# A nanobody interface on a RelE/ParE family toxin

The target is a RelE/ParE family toxin from a type II toxin-antitoxin system of Mucilaginibacter sp., or possibly one domain of it. The site is a largely helical surface, with a short loop, that mixes hydrophobic and charged side chains. All structures and binding effects described here are computed, and none has been measured.

Target sequence: MAGRVILSAKAYADIDRIVEFNNNRNKSDIYSKKFIKSLYQQLKILENHKTVGIKIVEENIYVFIWDQYYIFYNLTGHDNVEISSIYHQKENVSR

Starting nanobody: DVQLQASGGGSVQAGGSLRLSCVASQNLDDFYKMGWYRQVPGSQRERVALIYDRITSYAGSVEGRFTISRDNAKNSIYLQMNNLKPEDSAVYYCRARSTGDYWGQGTQVTVSS

In silico complex, binder last:
């Protein structure tokens, strides 16, 4: 049985942050709806191609880049992909 | 003007199942996020399950037991609640987000041991 894509609590918070930023900037949720649809397509890619991202060896984490976004993930269990965080390229990725 | 109508609550023994429904007065594609929250007296509403188009999210306490779904033809979202526990007893509210923030009336869920 193929593993699943699992979003962490942080990944859900990151989705909300990105959506809120776009909604406030655009005074509209049209872009946010497109973002969510595109994100779903990327999660399906990761589900089917778990090592397509670039591996950051020191941190045992992968980064998948699409459009202006980074998806950070690791492989957990036998076949699961866990999404740890999602950032826009212009966001501060530091803690 | 957006209206949300929640239904499907009731009383059930622990281990039982319930299915909540929330009917919106307009097409679900108008909202980027919908979901279910719950509240016990004296506490803040807590997130139970959200749906961003086709991406779903669950609180840890309900993951594996609850399933959110949507049916655009019926302008409805659902919460299937399996293996219910007394701790799941609460008033359940549906919510829809666009640039506005809309809440339904609550529906009571009571789980007895």

Residues are numbered sequentially along each chain, without an antibody numbering scheme. Each mutant is made from the running best and compared with it.

## CDR2 on the helical surface

The edit Y52->R ranks lower than the starting design. The binder's tyrosine lies against target I15, D16 and I36 and hydrogen-bonds to D16. Arginine could in principle pair with that aspartate, but the mutant yields no reliable binding geometry, and the start remains the running best.

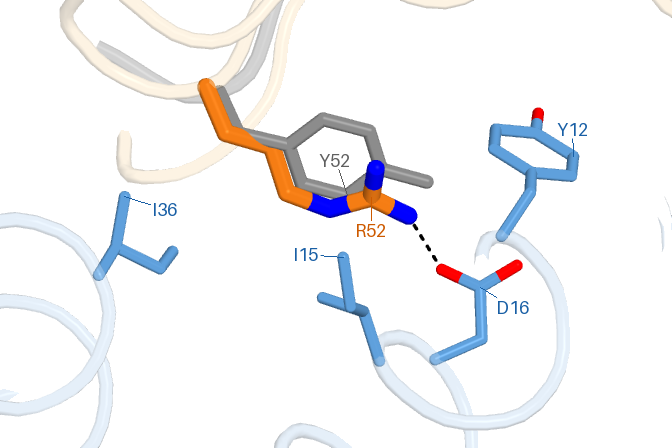
Y52->R near target Y12, I15, D16 and I36, with the old side chain gray, the new one orange and target residues blue. Throughout, dashed lines are the polar contacts of just the one model drawn; a bond that most other predictions lack is treated as absent in the text.

D53->F/R54->E outperforms the start in silico and becomes the running best. The binder's aspartate only grazes target I36 and K37, whereas phenylalanine packs against both and against target K33, plausibly using the lysines' hydrocarbon stems. Position 54 stays on target Y40 despite its reversed charge, and binder T99 gains contact with target D29. Neither edit can be credited alone.

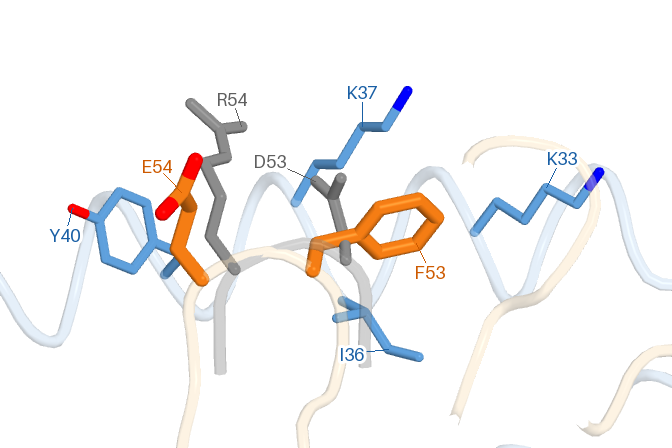
D53->F/R54->E with target K33, I36, K37 and Y40.

## CDR3 and CDR1 around the target loop

With S98->K, the modelled interaction gets much weaker. The CDR3 serine just brushes target D29, and the lysine mutant has no dependable pose. A nearby acid evidently does not guarantee a useful salt bridge, and there may be little room for a long side chain.

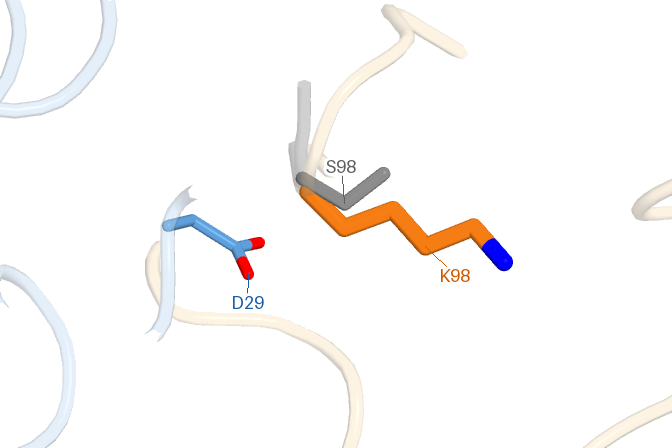
S98->K laid onto the earlier design's pose, beside target D29.

The CDR1 edit D29->Y also ranks far lower. Binder D29 makes a backbone hydrogen bond to target K33, while the mutant cannot be placed with confidence. Because that bond involves the main chain, the aspartate may matter through loop shape or overall charge.

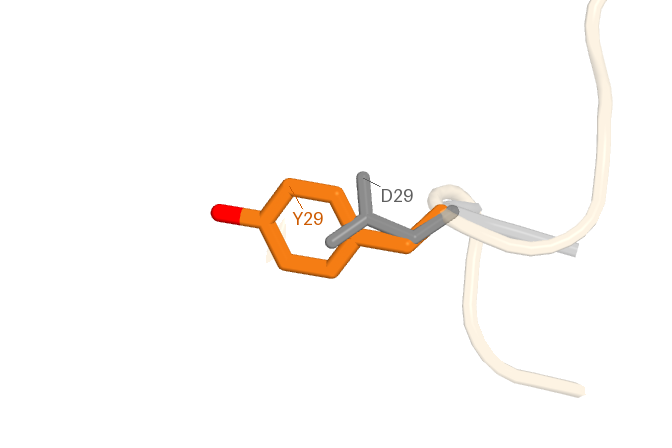
Binder D29->Y laid onto the earlier design's pose, with no target residue close enough to draw.

T99->K underperforms in silico. The binder's threonine rests on target S28 and D29, but lysine only skims these and K27. Its charge may be unwelcome so near that target lysine, and the double mutant remains the running best.

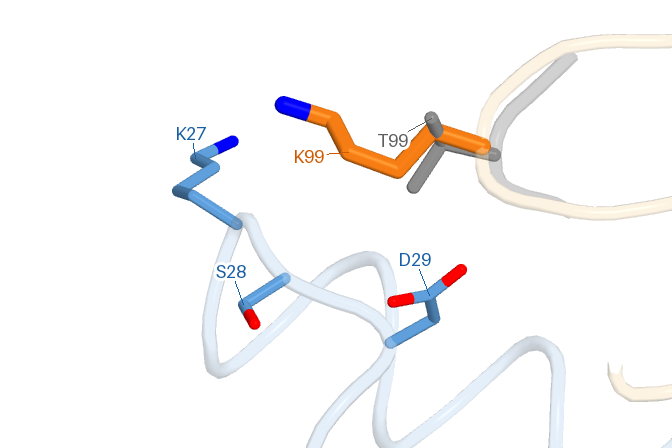
T99->K beside target K27, S28 and D29.

## The aromatic and charged contacts of CDR2 and its neighbours

The modelled interaction weakens with F53->W. Tryptophan leaves the phenylalanine's place on target K33, I36 and K37 for Y40, and the pose shifts. Binder Y32 gains a hydrogen bond to target D16, but binder D29 and D30 lose their backbone bonds to target K33, and binder I55 loses target L39. The larger ring seems not to fit the original arrangement.

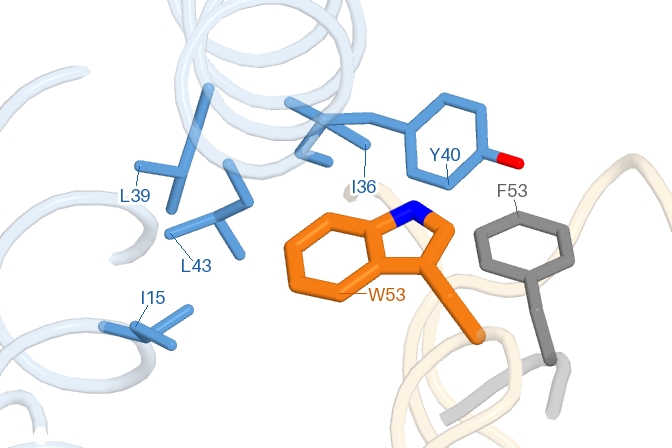
F53->W with the old binder laid onto the new pose, among target I15, I36, L39, Y40 and L43.

Y52->R, now made alongside F53 and E54, ranks higher and is carried forward. Arginine turns the hydrogen bond with target D16 into a salt bridge and retains contact with I36, though not I15. Binder T99 gains a backbone bond to target D29, while binder D30 loses its bond to target K33 and binder I55 leaves target L7 and L43. The same edit ranked lower earlier, so context matters: F53 may steady the loop, or replacing R54 may relieve repulsion between arginines.

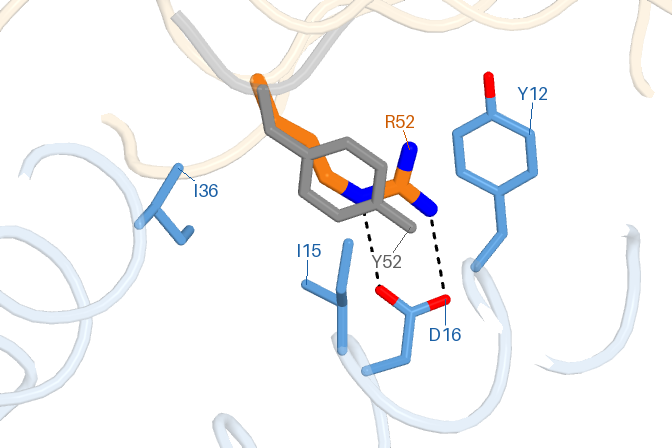
Y52->R with target Y12, I15, D16 and I36.

The pair D30->Y/T99->Q underperforms by a wide margin in silico. Tyrosine restores the backbone bond from binder position 30 to target K33. Glutamine bonds to the backbone of target K27 and keeps S28, but loses the threonine's packing and backbone bond with target D29. Binder Y32 also gains a hydrogen bond to target N23, and binder I55 regains target L43. These contacts do not explain so large a drop, and neither edit can be singled out.

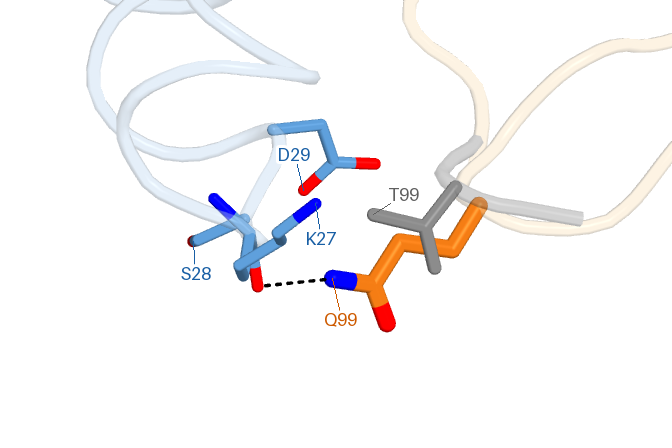
The T99->Q edit beside target K27, S28 and D29.

R52->S ranks far below the running best and has no credible pose. Serine is uncharged and probably too short to replace either the arginine's salt bridge with target D16 or its packing on I36.

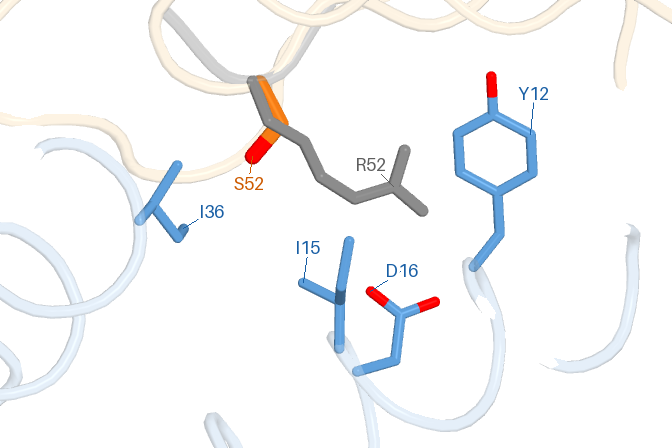
R52->S laid onto the earlier design's pose, near target Y12, I15, D16 and I36.

## CDR1 and CDR2 from target Y12 to Y40

With Y32->W in CDR1, the modelled interaction gets stronger, and this mutant becomes the running best. Both rings pack on target V19 and I36, but tryptophan touches target D16 in place of D29. Its broader surface probably covers the hydrophobic pair more fully, outweighing the loss of binder T99's backbone bond to target D29.

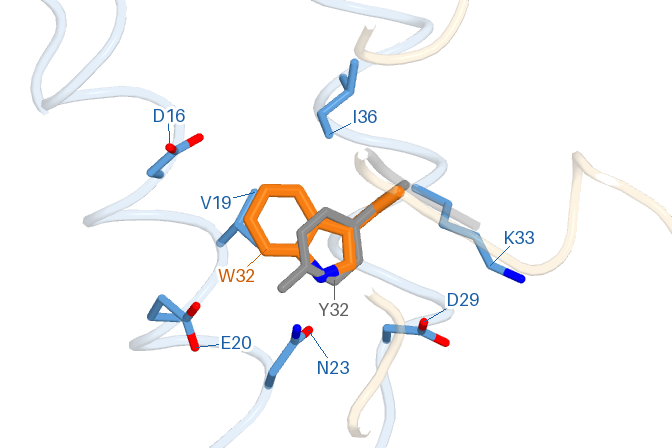
Y32->W among target D16, V19, E20, N23, D29, K33 and I36.

The triple mutant I55->L/T56->M/T99->L outperforms that design in silico and replaces it. Binder L55 keeps target Y40 but gives up L39, and M56 preserves the backbone hydrogen bond to target Y12. In CDR3, L99 extends the contact with target S28 and D29 to N23 and K27, while binder R52 gains packing on target Y12. The wider reach of L99 is a plausible contributor, although no mutant isolates it.

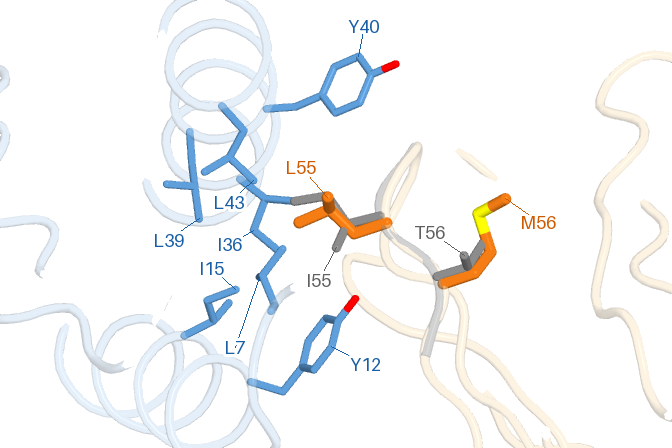
The I55->L/T56->M edits with target L7, Y12, I15, I36, L39, Y40 and L43.

S57->Y makes the modelled interaction much weaker. Serine and tyrosine both lie against target Y12, and binder R52 even gains a hydrogen bond to that residue's backbone and contact with target I15. The contacts leave the result unexplained, though crowding by the ring is possible.

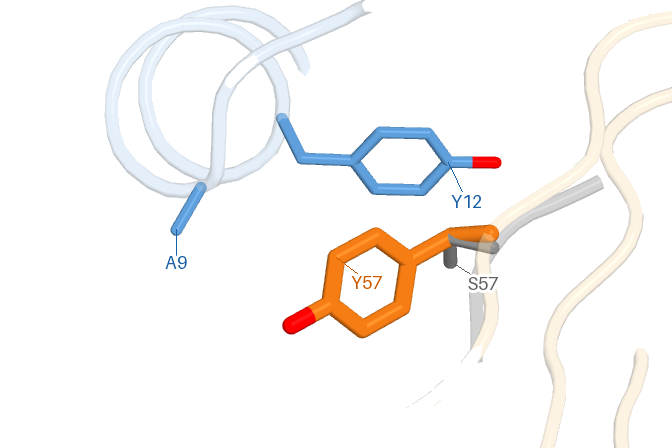
S57->Y beside target A9 and Y12.

## The three loops around the central patch

The CDR3 edit R97->G ranks lower. Arginine forms a salt bridge with target E20, whereas glycine makes no lasting contact, and binder L99 slips off target D29. Losing the charge pair probably matters, and glycine may also loosen the loop.

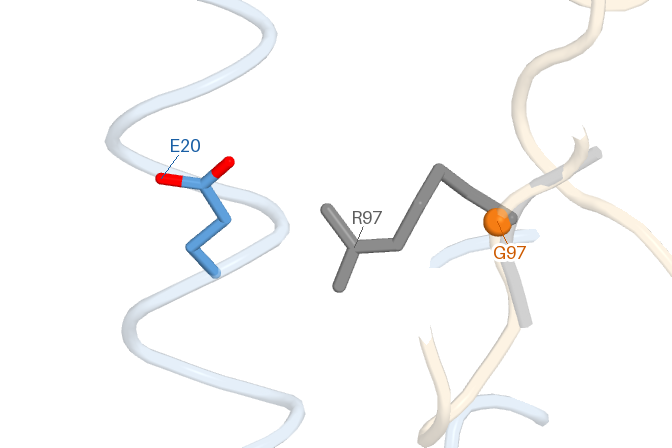
R97->G opposite target E20.

W32->H underperforms the running best in silico. Of the tryptophan's partners, target D16, V19 and I36, histidine retains only V19. Binder R52 also loses target Y12, and binder L99 loses target D29. Together with the tyrosine result, this suggests that the position prefers a large, mostly nonpolar ring.

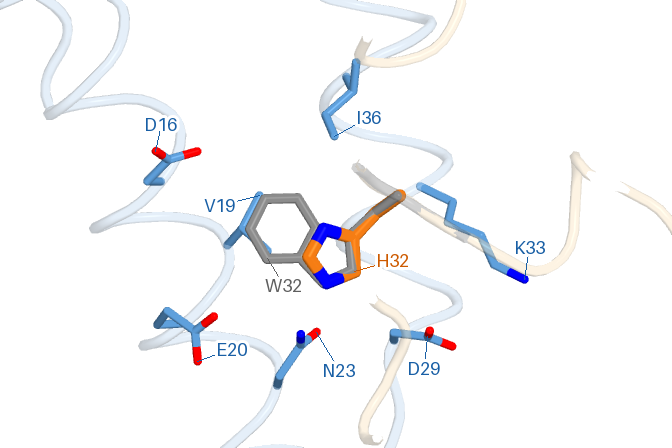
W32->H among target D16, V19, E20, N23, D29, K33 and I36.

F53->Y ranks about level with the running best and is not adopted. Tyrosine keeps target K37 but exchanges target K33 and I36 for Y40, and binder L99 loses target D29. A single six-membered ring appears acceptable here, with no evident benefit from the hydroxyl.

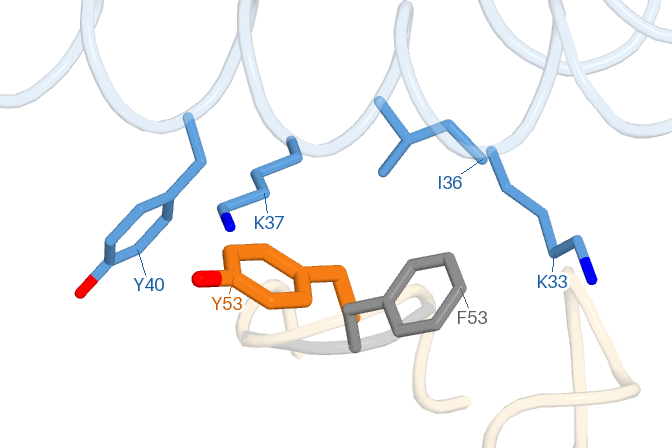
F53->Y with target K33, I36, K37 and Y40.

Under R52->P/S98->P, the modelled interaction weakens sharply, and no trustworthy pose emerges. The edits remove an arginine that packs on target Y12 and pairs with D16, and a serine that lightly touches target N23 and D29. The missing salt bridge or either proline's backbone constraint could be responsible.

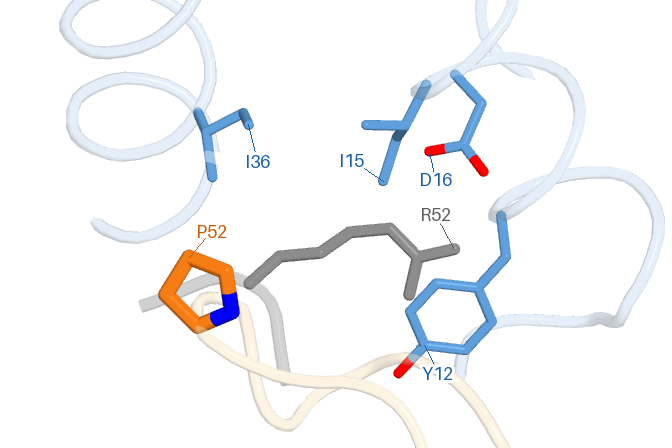
The R52->P edit laid onto the earlier design's pose, near target Y12, I15, D16 and I36.

Binder D29->I ranks far lower. As with tyrosine, a design with a backbone bond to target K33 gives way to one whose placement is uncertain. Both replacements are bulkier and uncharged, so the aspartate's size and charge cannot be separated as causes.

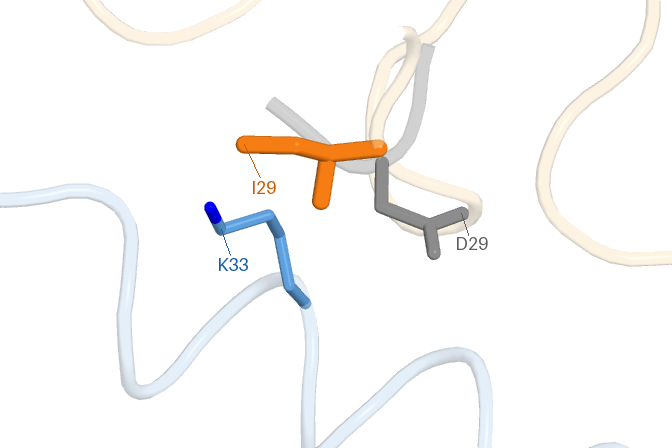
Binder D29->I laid onto the earlier design's pose, near target K33.

L55->V underperforms heavily in silico. Valine keeps the leucine's contact with target Y40 and adds I36, but its neighbours rearrange. Binder W32 loses target I36, E54 loses target Y40, and F53 trades target K37 for S32. Since isoleucine also serves in earlier designs, shortness seems a likelier cause than branching near the backbone.

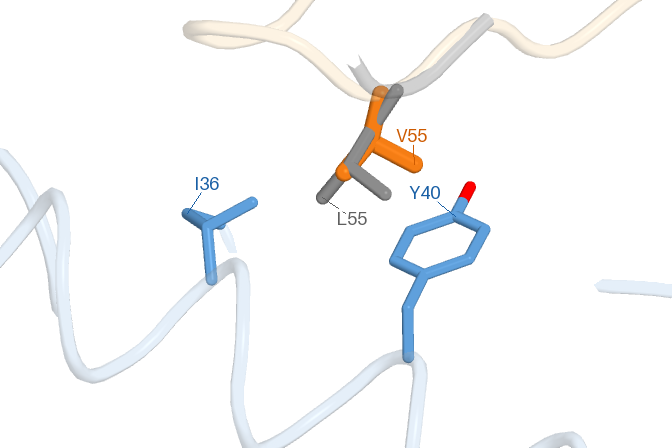
L55->V with the old binder laid onto the new pose, beside target I36 and Y40.

## The interface as a whole

The best design overall carries Y32->W/Y52->R/D53->F/R54->E/I55->L/T56->M/T99->L. It ranks far higher than the start, and its interface is predicted with confidence.

Final nanobody: DVQLQASGGGSVQAGGSLRLSCVASQNLDDFWKMGWYRQVPGSQRERVALIRFELMSYAGSVEGRFTISRDNAKNSIYLQMNNLKPEDSAVYYCRARSLGDYWGQGTQVTVSS

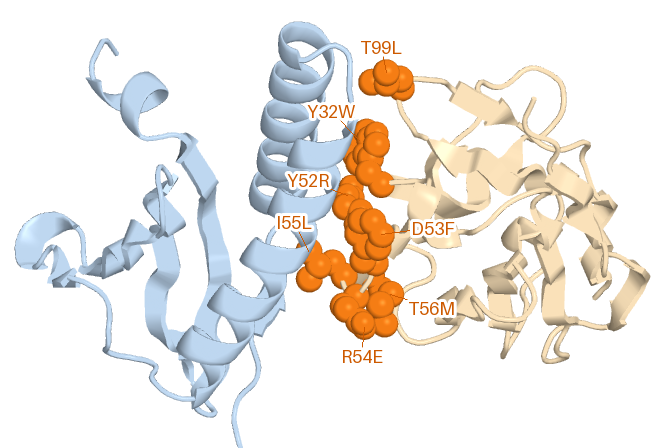
The final complex, with the target pale blue, the binder pale orange and side chains that differ from the start as orange spheres.

The predictions favor hydrophobic packing flanked by charge pairs. Binder position 32 does best with tryptophan over target V19 and I36, and position 53 with phenylalanine or tyrosine beside target K37. Target D16 pairs with binder K33 and R52, the latter favored only once F53 and E54 are present, while target E20 pairs with binder R97. At the edges, binder E54 and L55 cover target Y40, M56 and S57 meet target Y12, and L99 lies along target N23 and K27 to D29. Of these, E54, M56 and L99 are supported only as parts of combined edits.

The predictions also favor keeping aspartate at binder position 29 and serine at 57 and 98. They argue against lysine at 98 or 99, tryptophan at 53, tyrosine at 57, and the smaller replacements tried at 32, 52, 55 and 97.